Engineer: The target is an acyl-CoA thioester hydrolase from Opitutae: MLSASVDIRVRYEETDKMGVVYHSNYFIWFEVARVALLDELGCPYSELEKDGFFLPVLKCEASFKLPAVFDDRLKITVRIEKLPVARIEASYVVKRGDILLATGSTQHAFVSVEGRVVRPPDSFLEIAKQYFSD

The starting nanobody, numbered sequentially along its chain, is: QVQLVESGGGMVQPGGSLRLSCAASGFPFRLSIMSWVRRAPGKGPEWVSDIIGLSGETYYADSVKGRFTISRDNAKNTLYLQMNSLKPEDTALYYCVKHGVEGGRPVRSWGQGTQVTVSS

Predicted starting complex, target first:
Amino acid sequence: MLSASVDIRVRYEETDKMGVVYHSNYFIWFEVARVALLDELGCPYSELEKDGFFLPVLKCEASFKLPAVFDDRLKITVRIEKLPVARIEASYVVKRGDILLATGSTQHAFVSVEGRVVRPPDSFLEIAKQYFSD
Amino acid sequence: QVQLVESGGGMVQPGGSLRLSCAASGFPFRLSIMSWVRRAPGKGPEWVSDIIGLSGETYYADSVKGRFTISRDNAKNTLYLQMNSLKPEDTALYYCVKHGVEGGRPVRSWGQGTQVTVSS
């Protein structure tokens, strides 16, 4: 299993006029967590892009349980429980301390600069396999 | 260089419609999360809508749900906002926004905005 966590301090620009976070900002935070996961894996997203490999969100969903507000200190945890060969399926948990605020999931594939689905780079697969049991 | 150029703003009476366009260049448009954000006179930014993912999942602020529709044409690298049933409260400078992550943090690129004025 692959996993990473990031800390997010909610900024004013992420909230409406009443200080409540818009739902779309959760998907940006999910991306922050995915980028951190790839960094910890030794396959930084920036290096993948230089090699012509992109990981757009193909599908997404989220469940919003409690609102986040300006200046909240949140922990975003990303998990990939299946070896990511044809698809990368990621799940997310957003907490404020021990309080669950939201959950989510995204689906990705590696795509070329032209937008065509491609196989993951061998370097990515070789590293990722180390985190999954046969 | 990221470039975002909004157009299609103008003056319209309450109940009217406008379609905003944002011409994008300098980044992989079809792969990017894009938003519309507006700024009323003397007020801070107010998020309006997002378009996410290749399948085009969309999200809207409550104040515009059912009236506004975000869309994009990836062949033309253009983001759209169809605004129907316009209200005086919709008067604002409307910005096209590209989202990304740099140095582990959210980063946003903004256009210059296009003015929408709803008045009798």

Analyst: Every structure and every effect on binding discussed here is predicted by computation rather than measured.

Engineer: What does Pro106Asp, in the binder's CDR3, do?

Analyst: It is predicted to impair binding, so the starting design remains our reference, the best design so far. Proline rests against target Ile28 and Val32, whereas the aspartate variant cannot be placed reliably on the target. A charged side chain probably suits this hydrophobic helix surface poorly.

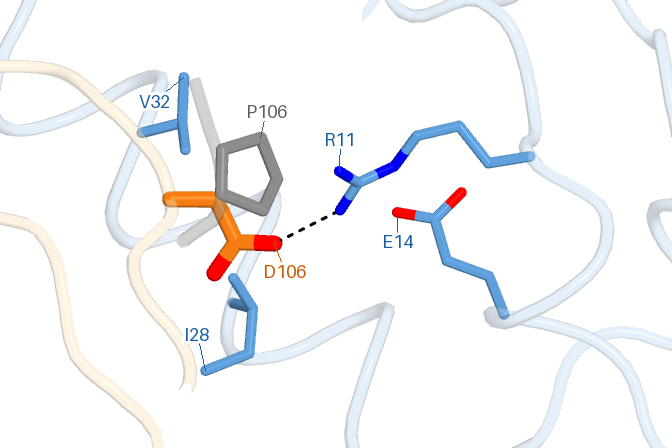
Pro106Asp is shown with the old side chain in gray, the new one in orange, and target Arg11, Glu14, Ile28 and Val32 in blue. Only one of the repeated predictions is pictured each time, with dashes for its possible hydrogen bonds; the text follows the consensus of the predictions, so the two can differ.

Engineer: What about Asp50Glu in CDR2?

Analyst: This variant is expected to be a weaker binder. Aspartate sits against target Ser24 and hydrogen-bonds to it, but with glutamate no dependable binding arrangement emerges. Since the charge is the same, the extra length may be what spoils the fit.

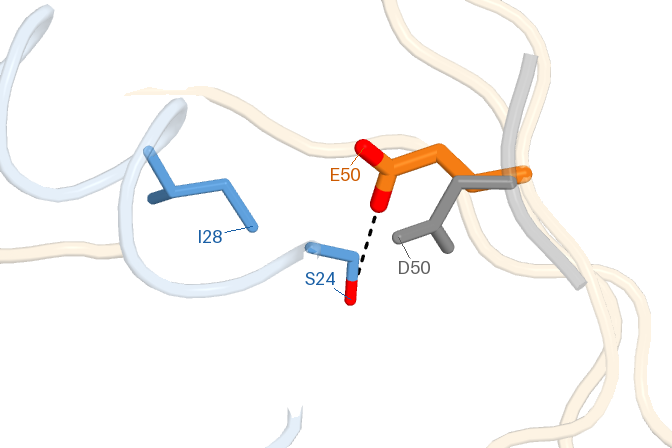
Asp50Glu appears beside target Ser24 and Ile28.

Engineer: How does Leu31Phe in CDR1 fare?

Analyst: It brings a predicted gain and becomes the reference. Both side chains contact target Phe54, Pro56 and Val111, and the larger aromatic ring plausibly fills that hydrophobic patch better. The gain comes even though binder Glu46 loses its salt bridge to target Lys17.

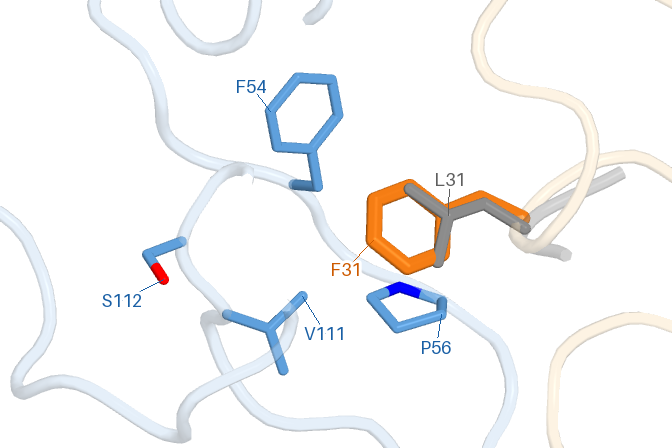
Leu31Phe is drawn with target Phe54, Pro56, Val111 and Ser112.

Engineer: And Tyr59His in CDR2?

Analyst: Predicted binding is essentially unchanged, and the reference keeps tyrosine. Either ring lies against target Phe27, which suggests that this contact does not depend on the tyrosine hydroxyl.

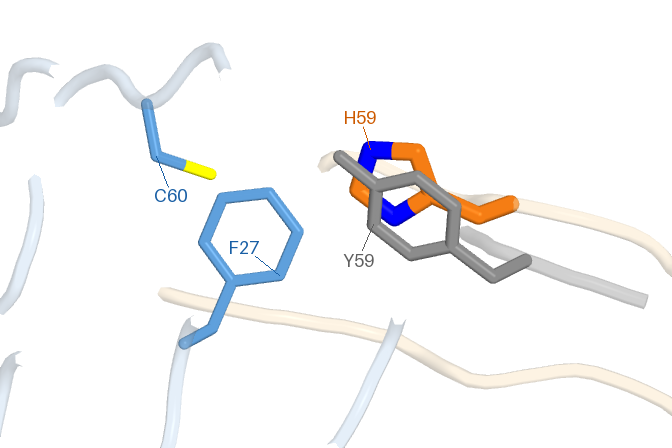
Tyr59His is shown near target Phe27 and Cys60.

Engineer: What happens with Arg108Asp in CDR3?

Analyst: It is predicted to destabilize the complex severely. Arginine forms salt bridges with target Glu13 and Glu14 and a hydrogen bond with Asn25, although it lies near the target's positive Arg11. The aspartate variant has no trustworthy placement. A likely cause is repulsion between its carboxylate and those glutamates.

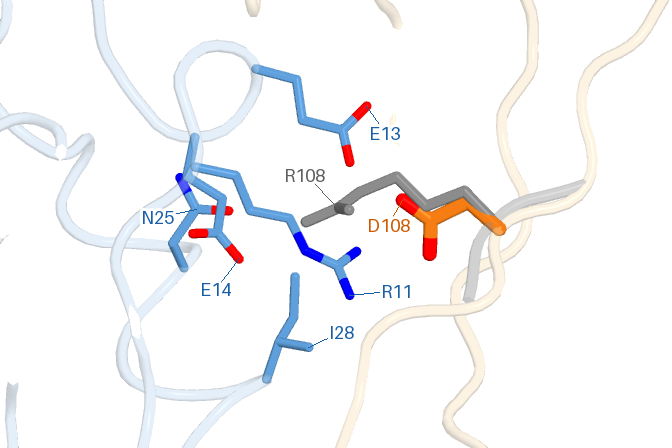
The Arg108Asp variant is laid onto the earlier design's pose, with target Arg11, Glu13, Glu14, Asn25 and Ile28.

Engineer: What follows from Ser55Glu in CDR2?

Analyst: This replacement is predicted to improve binding and is carried forward. Serine touches target Leu58 and makes a backbone hydrogen bond with Val57. With glutamate, the backbone bond goes to target Leu58, and contact extends to Lys59. A longer, acidic side chain may suit that lysine, though no salt bridge appears between them. Elsewhere, binder Glu46 regains its salt bridge to target Lys17, while binder Arg30 loses a hydrogen bond to the backbone of target Val113.

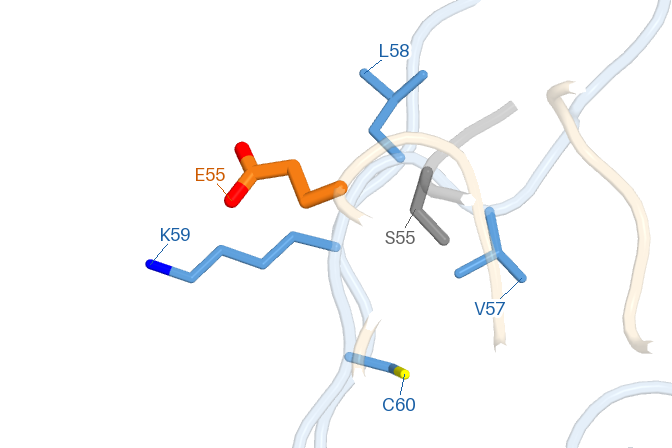
Ser55Glu appears with target Val57, Leu58, Lys59 and Cys60.

Engineer: How does Gly53Val, in the same loop, compare?

Analyst: It gives a large predicted loss. Glycine only grazes target Val57 and Leu58, and valine finds no consistent contact. Meanwhile, the backbone hydrogen bonds from binder Leu54 and Glu55 to target Val57 and Leu58 disappear. The loop may need glycine's small size or flexibility to lie along this stretch of the target.

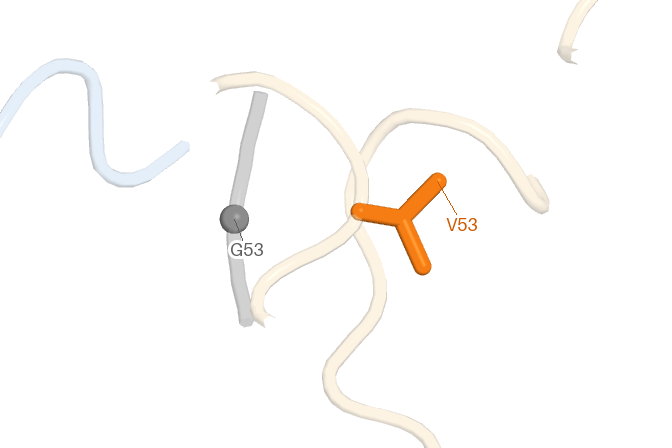
Gly53Val is shown with the old binder laid onto the new pose and no target residue close enough to draw.

Engineer: What about Glu57Thr, also in CDR2?

Analyst: The variant is expected to be a stronger binder and takes over as the reference. Threonine keeps glutamate's contact with target Cys60, and binder Tyr59 gains a contact with target His23. A compact, uncharged side chain may sit more comfortably beside the fairly nonpolar cysteine.

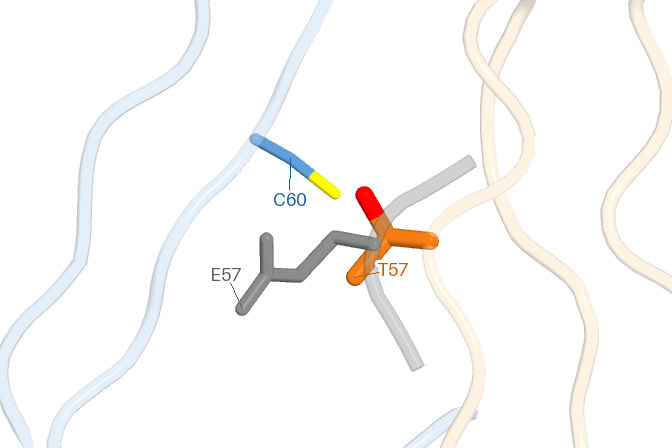
Glu57Thr is drawn next to target Cys60.

Engineer: What does Ser35Arg in CDR1 do?

Analyst: It is predicted to destabilize the complex. Serine hydrogen-bonds to target Ser24, whereas arginine bonds to Asn25 and the binder shifts. Contacts form elsewhere with target Phe54, Ser24 and Val35, but binder Ile33 leaves target Phe27, and binder Pro45 and Glu46 lose contacts with target Lys17. Arginine seems too long to fit the earlier arrangement.

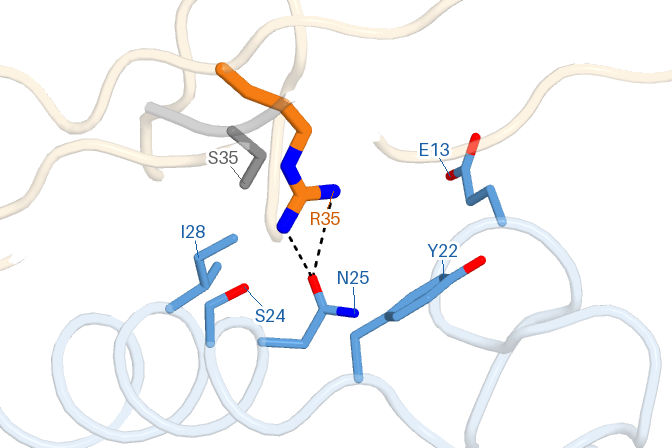
Ser35Arg appears among target Glu13, Tyr22, Ser24, Asn25 and Ile28.

Engineer: And Glu55Val in CDR2?

Analyst: The result is a predicted loss, so glutamate stays. Valine preserves the backbone hydrogen bond to target Leu58 and still touches Lys59, but no longer nestles against Leu58. Both serine and glutamate make that contact, so valine's branched shape may be the difficulty.

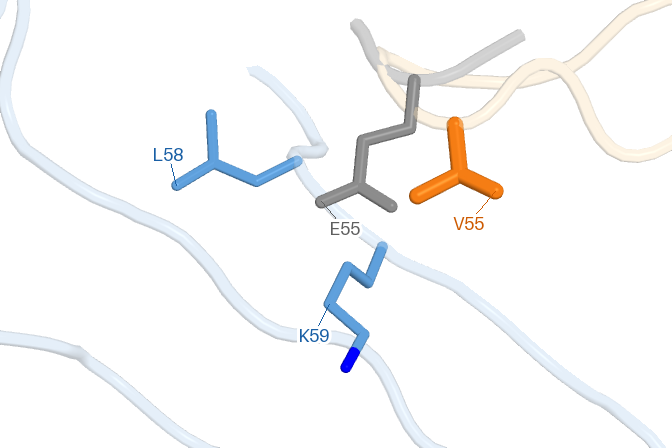
Glu55Val is shown beside target Leu58 and Lys59.

Engineer: How does Gly53Gln in CDR2 turn out?

Analyst: It is predicted to impair binding greatly. Where glycine just brushes target Val57 and Leu58, glutamine presses against Pro56 and Val57, and binder Ile52 also reaches target Val57. However, binder framework residues Pro45, Glu46 and Trp47 lose contacts with target Lys17 and His23. Making room for the side chain appears to disturb another part of the interface.

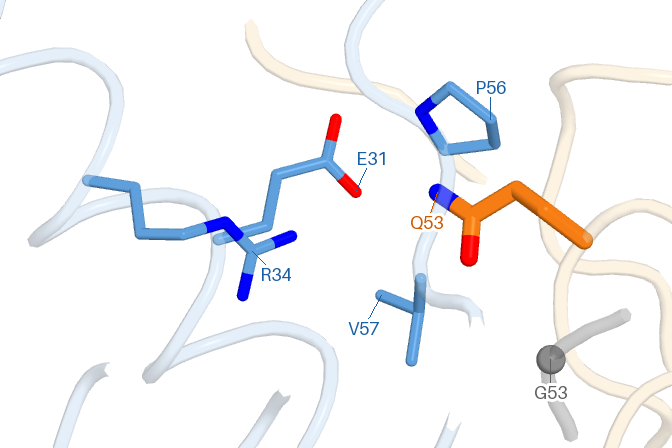
Gly53Gln is drawn with target Glu31, Arg34, Pro56 and Val57.

Engineer: What is the effect of Arg108His in CDR3?

Analyst: There is no clear predicted change, and arginine is retained. Histidine still lies against target Glu13 and Glu14, with a hydrogen bond to Glu14 in place of arginine's salt bridges and its bond to target Asn25. Those salt bridges therefore seem dispensable.

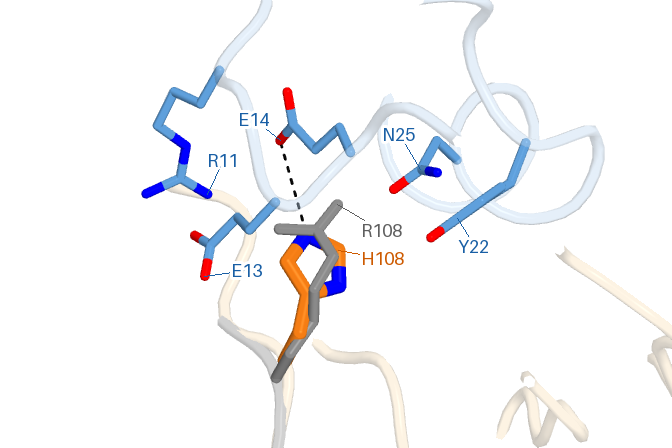
Arg108His appears with target Arg11, Glu13, Glu14, Tyr22 and Asn25.

Engineer: What about Gly100Glu in the same loop?

Analyst: Binding is expected to stay about level, so the reference keeps glycine. Both residues make only glancing contact with target Ile28. The added side chain apparently finds little to engage or obstruct.

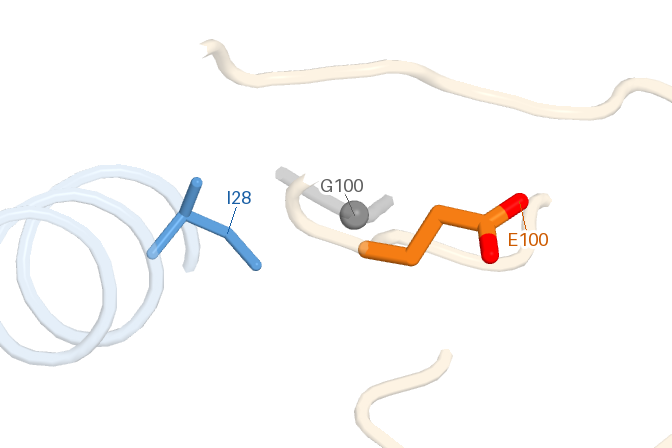
Gly100Glu is shown near target Ile28.

Engineer: How does Pro28Ile in the binder's CDR1 fare?

Analyst: It is predicted to stabilize the complex and joins the reference. Proline has no persistent contact with the target, while isoleucine reaches target Phe54. This probably extends the hydrophobic cover that binder Phe31 already gives that ring. Binder Arg30 also gains a contact with target Glu114.

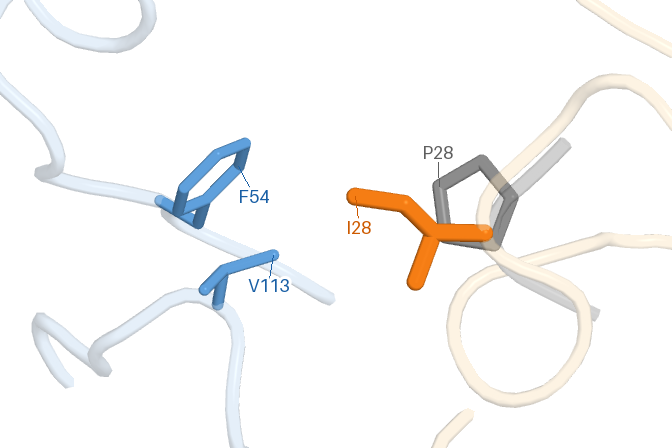
Pro28Ile is drawn beside target Phe54 and Val113.

Engineer: What happens with Gly53Leu in CDR2?

Analyst: This variant is expected to be a much weaker binder. Glycine's faint contact with target Val57 gives way to leucine lying against Val57, Leu58 and Cys60. Yet binder Arg30 and Pro45 lose hydrogen bonds to the backbones of target Glu114 and Lys17, and binder Trp47 loses contact with target His23. The local packing seems to come at the expense of the overall fit.

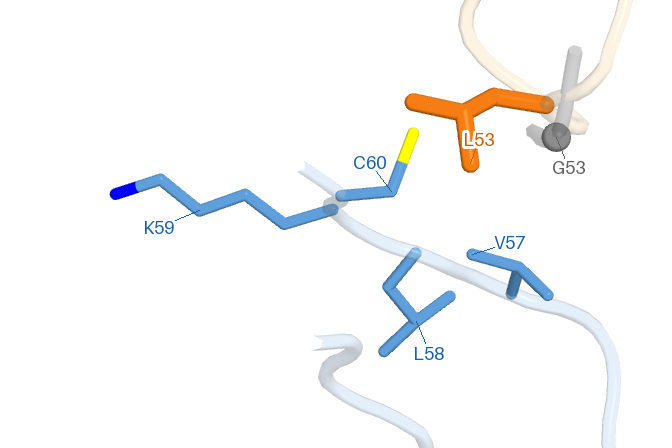
Gly53Leu appears alongside target Val57, Leu58, Lys59 and Cys60.

Engineer: And Arg108Ser in CDR3?

Analyst: The predicted effect is roughly neutral, leaving the reference as it is. Serine gives up arginine's interactions with target Glu13, Glu14 and Asn25 and merely skims target Ile28. It also removes a positive charge near target Arg11, which may compensate. With histidine and serine both tolerated, aspartate's penalty more likely reflects its negative charge than the absence of arginine.

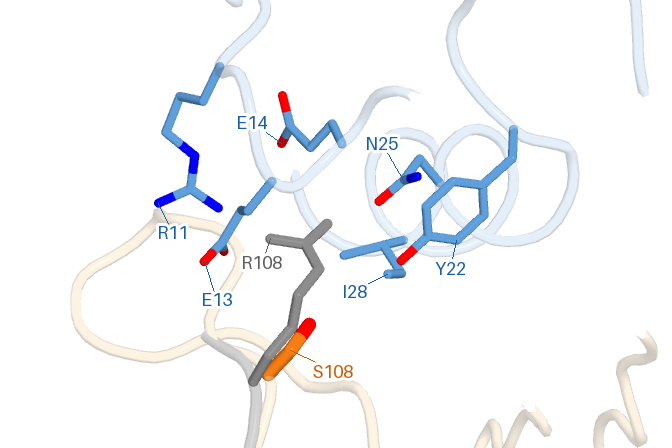
Arg108Ser is shown with target Arg11, Glu13, Glu14, Tyr22, Asn25 and Ile28.

Engineer: What does Gly53Phe in CDR2 do?

Analyst: It produces a predicted loss. The ring contacts target Val57 and Cys60, where glycine hardly reaches Val57, and binder Ile52 picks up target Ser24. But binder Arg30 loses its hold on target Glu114, and binder Pro45 its backbone bond to target Lys17. Added bulk again seems disruptive, though the contacts do not explain why phenylalanine costs less than the smaller replacements.

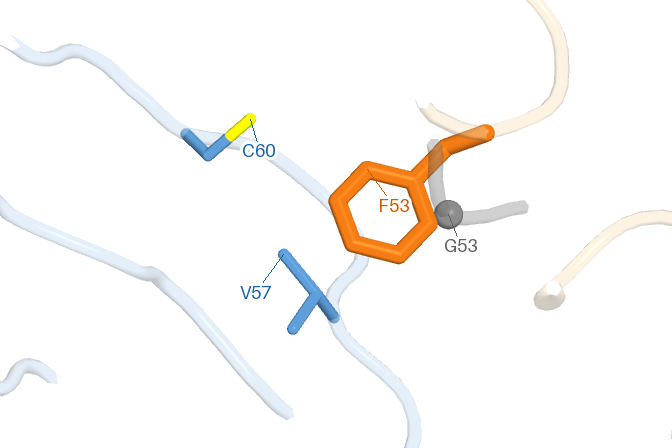
Gly53Phe is drawn near target Val57 and Cys60.

Engineer: How does Val101Ser in CDR3 compare?

Analyst: It is predicted to impair binding. Valine leans on target Glu31 and Val32, while serine offers a hydrogen bond to Glu31 instead. That bond apparently fails to repay the lost nonpolar contact. Binder Arg105 also comes close to target Arg11, which may add repulsion.

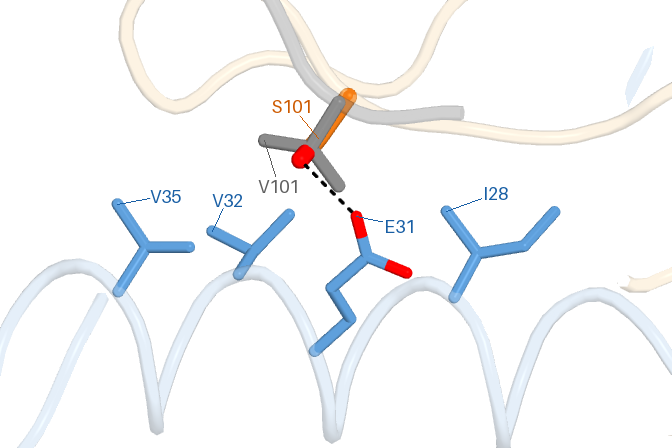
Val101Ser appears with target Ile28, Glu31, Val32 and Val35.

Engineer: Which design is best overall?

Analyst: The one carrying Pro28Ile, Leu31Phe, Ser55Glu and Glu57Thr. It is expected to be a much stronger binder than the starting design, and its interface is modelled with confidence. Its sequence is: QVQLVESGGGMVQPGGSLRLSCAASGFIFRFSIMSWVRRAPGKGPEWVSDIIGLEGTTYYADSVKGRFTISRDNAKNTLYLQMNSLKPEDTALYYCVKHGVEGGRPVRSWGQGTQVTVSS

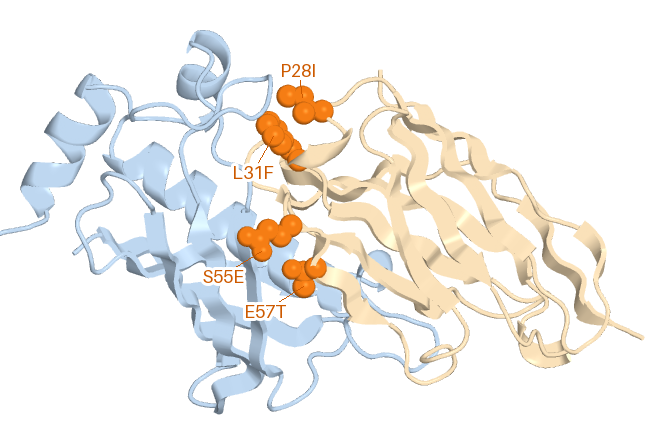
The whole final complex is shown with the target in pale blue, the binder in pale orange, and the side chains that differ from the start as orange spheres.

Engineer: What does this target want from a binder?

Analyst: The predictions favor hydrophobic cover in two areas. Binder Ile28 and Phe31 meet the patch around target Phe54, while binder Val101 and Pro106 lie on the helix around target Val32.

Along target Val57 to Cys60, they favor a CDR2 that pairs backbone to backbone through binder Leu54 and Glu55, with glutamate's reach at 55, a compact threonine at 57 and glycine at 53. Near target Ser24, the short polar side chains of binder Ser35 and Asp50 are preferred. Binder framework residues Pro45 to Trp47 also look worth preserving, although the evidence for them is indirect. There is more freedom at binder position 59, which accepts tyrosine or histidine, at 100, which accepts glycine or glutamate, and at 108, which accepts arginine, histidine or serine.

On the binder, the predictions argue against adding a side chain at 53, lengthening those at 35 and 50, or placing valine at 55. They also disfavor polar or charged replacements at 101 and 106, and a negative charge at 108, facing target Glu13 and Glu14.